# Designing a minibinder for a FeoA-like protein

The target is the ferrous iron transporter FeoA-like domain-containing protein from Clostridiaceae.

Target sequence: MVKSSMPLNFILTGRVARVSDVKGNEVMCKKLMEMGFNSGAVISIVKNDAAHIVVKVGETRLALNRGMAQRVMVTEV

Starting binder sequence: PTFYDRMREGLIQEAKILGVPVSESDSLITLVEKFLRFIEKNVPAEALAYSEEEEEEEDEENDLLNQYKAMYRELKKFDKELKAQ

Every structure and every effect on binding described here comes from computation rather than experiment.

## Helices 1 and 5 against the target's N-terminal stretch

Problem. Binder F3, in helix 1, rests against target S4, S5 and M6. What does F3V do to the starting design?

Solution. It is predicted to diminish binding, so F3 stays. The variant cannot be placed reliably on the target, leaving its contacts unknown. Valine may be too short to cover the surface that the ring occupies.

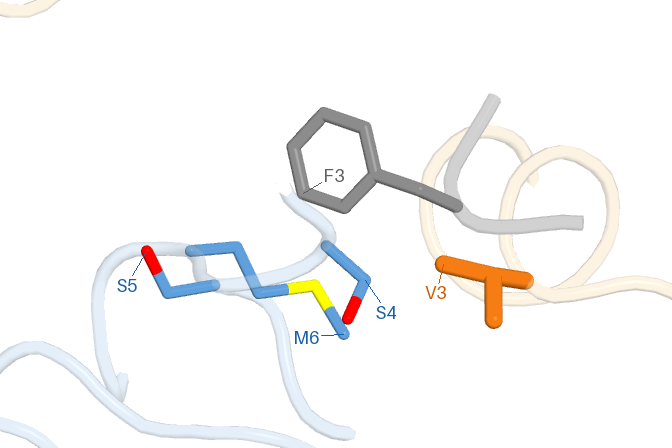
Binder F3V beside target S4, S5 and M6, with the old side chain gray, the new one orange and target residues blue. Here and below, any dashes link polar atoms that lie close in one sampled model; the description keeps to bonds found in a majority of the models.

Problem. Binder E14, in helix 1, lies against target N9 and F10, hydrogen-bonds to N9 and forms a salt bridge with R66. Binder A70, in helix 5, touches target Q70. How does E14Q + A70G fare?

Solution. The pair is predicted to boost binding and becomes the running best. Q14 stays against target N9 and F10, with hydrogen bonds to the N9 backbone and to R66. G70 only grazes target K23 and Q70, while binder E74 gains contact with target M73. An amide can both donate and accept hydrogen bonds, which may suit position 14, but neither substitution can be credited alone.

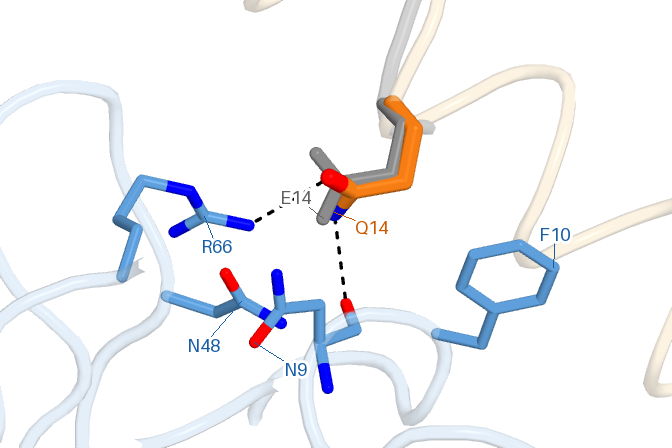
Binder E14Q with target N9, F10, N48 and R66.

Problem. In helix 5, binder E74 forms salt bridges with target K3 and K23 and touches M73. What follows from E74Y?

Solution. Binding is predicted to get a boost, and Y74 is carried forward. The tyrosine hydrogen-bonds to the backbone of target S5 and lies against M6, P7 and M73. Elsewhere, binder Q13 trades a hydrogen bond to the backbone of target N9 for one to that of N48, binder I17 gains contact with target R66, and binder D63 loses its bond to the R66 backbone. Covering a nonpolar patch while anchoring a hydroxyl is probably worth more here than salt bridges that compete with water.

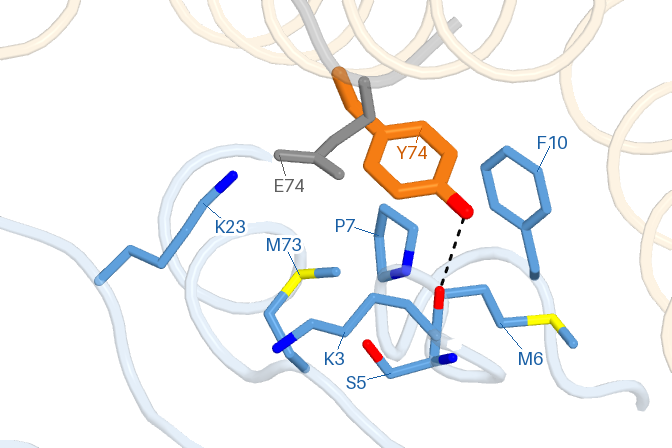
Binder E74Y among target K3, S5, M6, P7, F10, K23 and M73.

Problem. Binder R6, in helix 1, forms a salt bridge with target E76 and also lies against the positively charged target R15. What is the effect of R6L?

Solution. This variant is predicted to boost binding and takes over as the running best. L6 still touches target R15 and E76 and also reaches M6 and I11. Added hydrophobic contact and relief from charge repulsion likely outweigh the lost salt bridge.

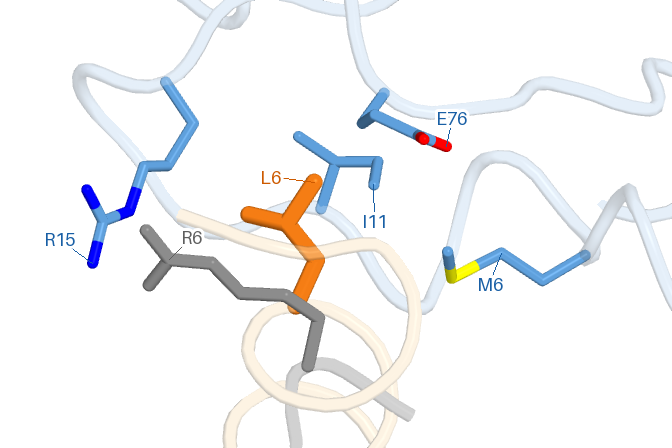
Binder R6L with target M6, I11, R15 and E76.

## The loop before helix 5

Problem. Binder E58 sits in a loop and has no lasting contact with the target in the running best. Does the charge reversal E58K matter?

Solution. Predicted binding is about the same, and E58 stays. K58 finds no steady partner either, which may explain the indifference, although binder I17 loses its contact with target R66.

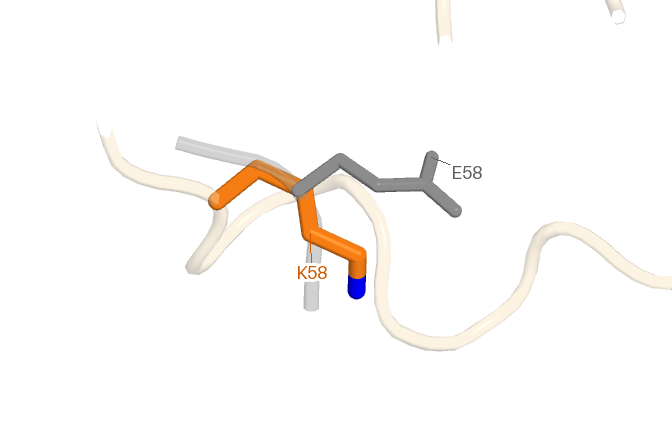
Binder E58K, with the old binder laid onto the new pose and no target residue near enough to draw.

## Along helix 1

Problem. Binder Q13 leans on target L12 and hydrogen-bonds to the backbone of target N48. How does Q13H compare?

Solution. It leaves predicted binding essentially unchanged, so the running best keeps Q13. H13 preserves both interactions and adds packing and further hydrogen bonding with target N48. Binder E9 and F78 also gain contact with target R15 and V2, respectively. Histidine seems an adequate stand-in, though the contacts do not explain why the additions bring no benefit.

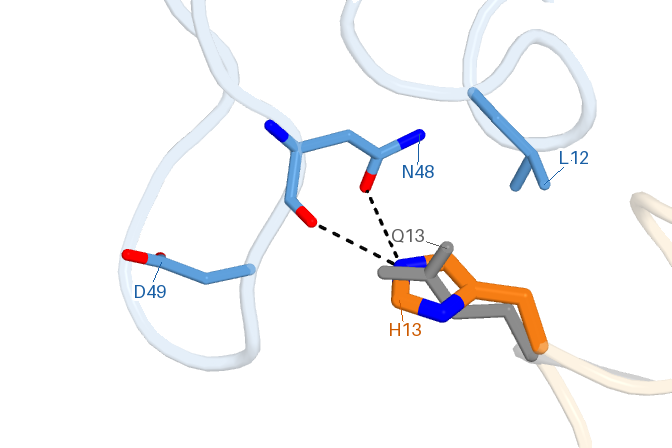
Binder Q13H near target L12, N48 and D49.

Problem. Binder F3 now touches target T75 as well as S4, S5 and M6. What does F3V do in this setting?

Solution. It is predicted to diminish binding sharply and is not kept. V3 reaches only target S4. Binder Y4 picks up target V2, but binder L6 loses target M6, I11 and R15. The phenyl ring appears both to cover its own patch and to help seat the nearby leucine.

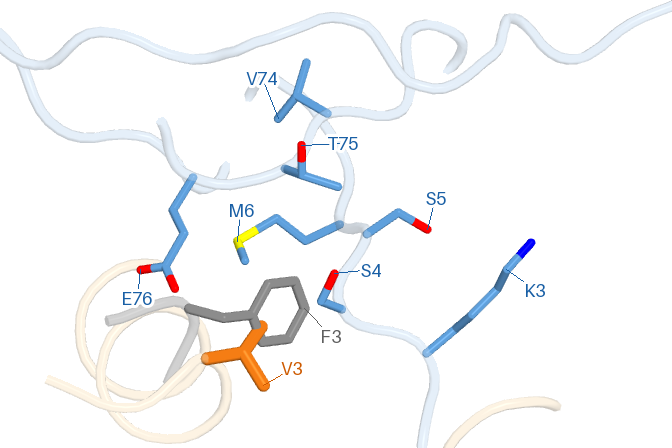
Binder F3V with target residues including S4, S5, M6 and T75.

Problem. Binder L6 sits among target M6, I11, R15 and E76. What happens with L6Y?

Solution. Tyrosine is predicted to diminish binding, so leucine remains. Y6 keeps target M6 and E76 but loses I11 and R15. Its long, flat ring may fit this site less well than a compact, branched side chain.

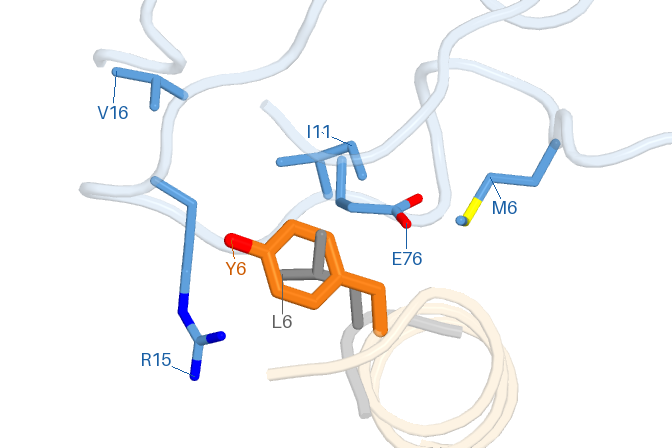
Binder L6Y beside target M6, I11, R15, V16 and E76.

## Around target F10

Problem. In helix 5, binder N66 hydrogen-bonds through its backbone to target Q70. Binder Y74 bonds to the target S5 backbone and covers S5, M6, P7, F10 and M73. Where does N66E + Y74E lead?

Solution. Together they are predicted to diminish binding greatly, and neither is retained. E66 has no stable partner, while E74 touches target P7 and regains the salt bridge with K23. Binder L6 loses target M6 and I11, binder I17 shifts from target R66 to D49, and binder L75 meets target F10. Given the earlier result for E74Y alone, removing the tyrosine probably contributes, but the share of N66E is unknown.

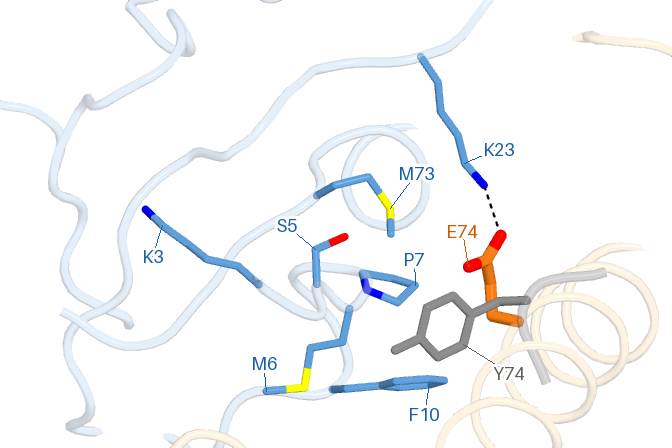
Binder Y74E with target K3, S5, M6, P7, F10, K23 and M73.

Problem. In helix 1, binder L11 touches target F10. Binder Q14 lies against target N9 and F10 and hydrogen-bonds to the N9 backbone and R66. What comes of L11I + Q14Y?

Solution. Predicted binding is greatly diminished, and the running best stands. No dependable arrangement of the complex emerges, so there are no contacts to interpret. Isoleucine is less favorable in a helix than leucine, and tyrosine might crowd the glutamine's site. Either or both could be responsible.

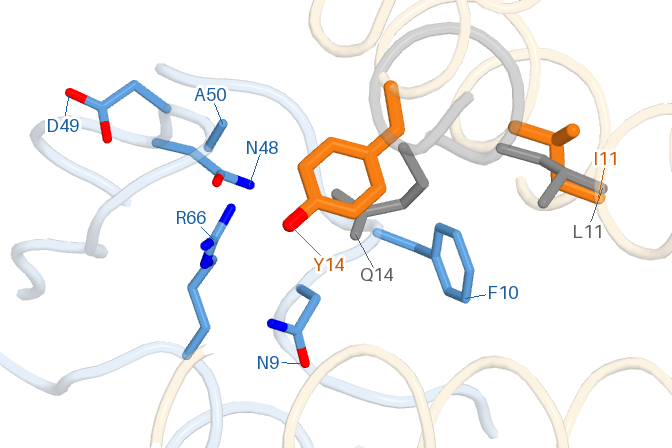
Binder L11I + Q14Y near target N9, F10, N48, D49, A50 and R66.

Problem. Also in helix 1, binder G10 just brushes target F10 and L12, and binder I17 rests on target A50 and R66. How does G10A + I17Q perform?

Solution. This variant is predicted to diminish binding substantially and is set aside. A10 contacts target F10, but Q17 only skims target N48. Binder L6 loses target I11 and R15, and binder Q14 no longer packs against target N9. The added methyl could lift the helix off the target, or the polar Q17 could forfeit a hydrophobic anchor. The pair does not distinguish these explanations.

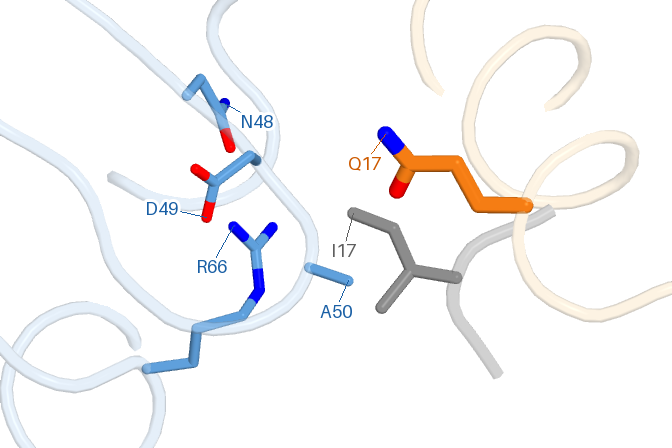
Binder I17Q beside target N48, D49, A50 and R66.

Problem. Binder M7, in helix 1, lies against target M6 and F10. What does M7F change?

Solution. The substitution is predicted to diminish binding, so M7 is kept. F7 touches the same target residues, but neighboring binder L6 loses target M6. A flexible methionine may share this space more easily than a rigid ring.

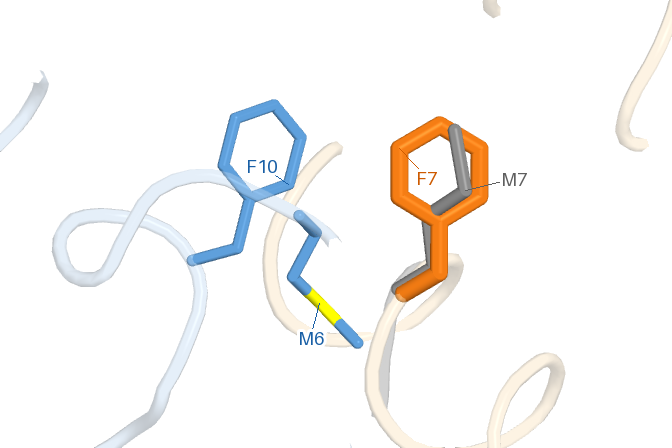
Binder M7F against target M6 and F10.

## The rim and the central helices

Problem. Neither binder E58 in the loop nor binder E81 in helix 5 holds a steady contact with the target. What is the result of E58R + E81K?

Solution. The combination is predicted to diminish binding severely, and both glutamates stay. The variant has no trustworthy placement on the target, and the old contacts do not explain the loss. Since E58K alone is about neutral, arginine itself, the change at 81 or the larger shift in net charge might be involved.

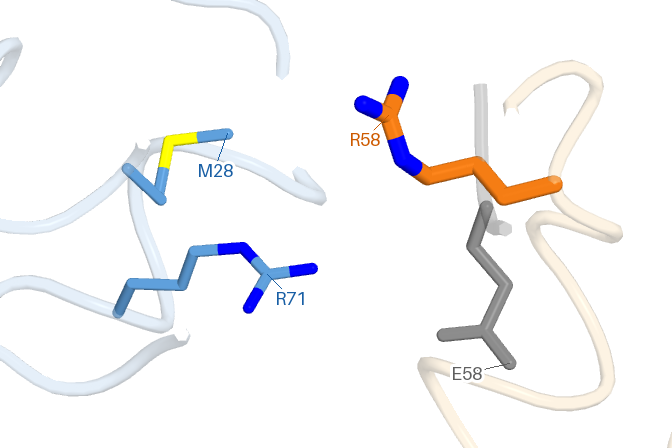
Binder E58R near target M28 and R71, with the variant laid onto the earlier design's pose.

Problem. Binder G10 lightly touches target F10 and L12. Binder Y74 covers target S5, M6, P7, F10 and M73 and hydrogen-bonds to the S5 backbone. What does G10Y + Y74F do?

Solution. It is predicted to diminish binding by a wide margin and is dropped. The modelled complex is too uncertain to show new contacts. Phenylalanine lacks tyrosine's hydrogen-bonding hydroxyl, and a ring at position 10 may collide with the target. Both variants that enlarge G10 fare badly, but each carries another substitution, so a need for glycine remains an inference.

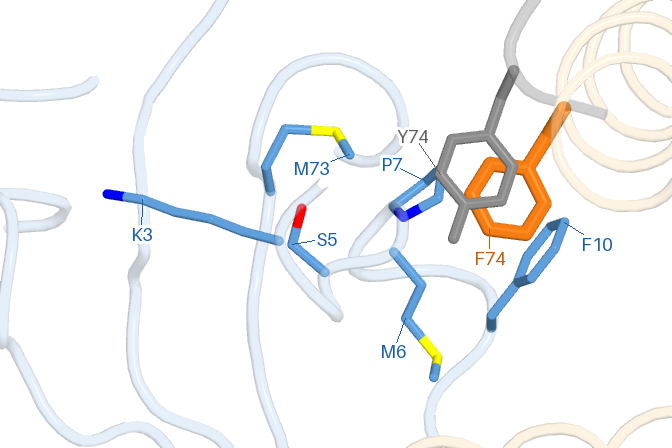
Binder Y74F among target K3, S5, M6, P7, F10 and M73.

Problem. Binder E55, in helix 4, makes only glancing contact with target R71. How does E55Q affect the design?

Solution. Binding is predicted to hold about level, and E55 remains. Q55 has no persistent partner, while binder E81 gains contact with target V2. The starting design's salt bridge to target R71 is already absent from the running best, so there is probably little to lose.

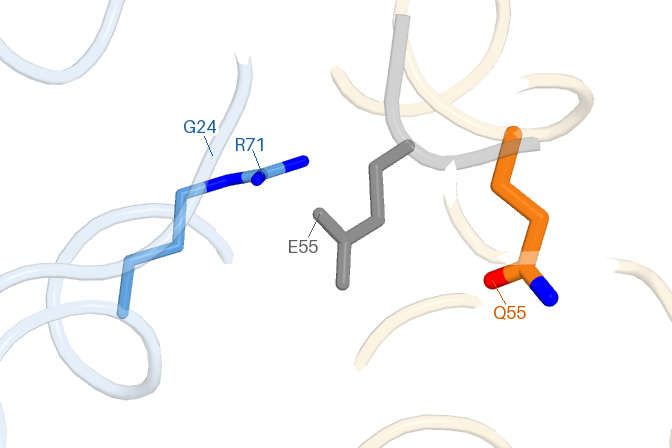
Binder E55Q with target G24 and R71.

Problem. Binder Q14 links the backbone of target N9 to target R66 through hydrogen bonds and lies against N9 and F10. What about Q14H?

Solution. Histidine is predicted to diminish binding strongly, so Q14 stays. H14 retains only the bond to the target N9 backbone. Binder L6 loses target I11, binder I17 loses target R66, and binder D63 loses its hydrogen bond to the target G67 backbone. The stiffer ring probably cannot span the partners that glutamine connects, unsettling both helices.

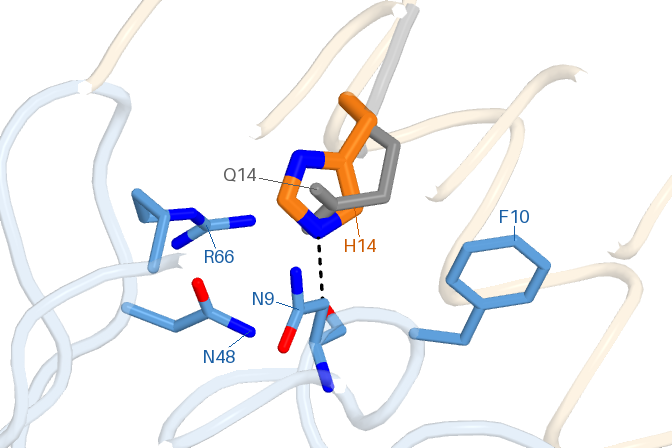
Binder Q14H with target N9, F10, N48 and R66, the old binder laid onto the new pose.

## The whole interface

The overall best design carries R6L + E14Q + A70G + E74Y. It is predicted to boost binding greatly over the start, and its interface is modelled with confidence.

Final binder sequence: PTFYDLMREGLIQQAKILGVPVSESDSLITLVEKFLRFIEKNVPAEALAYSEEEEEEEDEENDLLNQYKGMYRYLKKFDKELKAQ

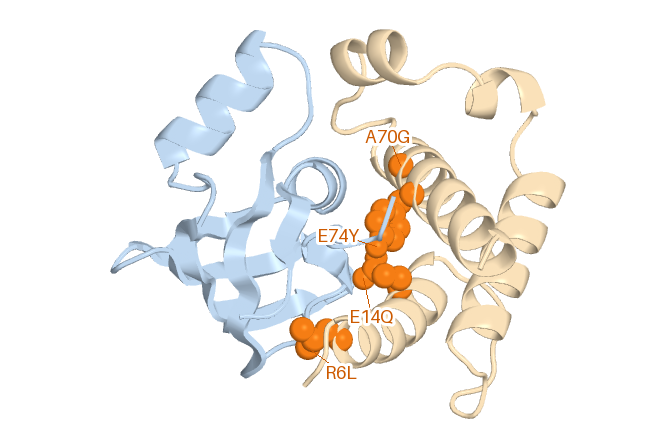
The final complex, with the target pale blue, the binder pale orange and side chains that differ from the start as orange spheres.

The predictions favor a binder that covers the target's nonpolar M6, P7, F10, I11 and M73 using helices 1 and 5. On the binder, that means a broad phenylalanine at 3, a compact leucine at 6, a flexible methionine at 7 and a tyrosine at 74 that both packs and bonds to the target backbone. Glutamine is favored at 14, where it joins target N9 and R66. Binder G10, L11 and I17 are sensible to keep, although the evidence for each comes only from paired substitutions. Position 13 accepts glutamine or histidine, and the rim tolerates E55Q or E58K individually.

The predictions argue against shrinking binder position 3 to valine, placing the tested rings at 6, 7 or 14, returning a charge to 6 or 74, and combining the charge reversals at 58 and 81. They tend to favor side chains shaped to their sites, even at the cost of a salt bridge.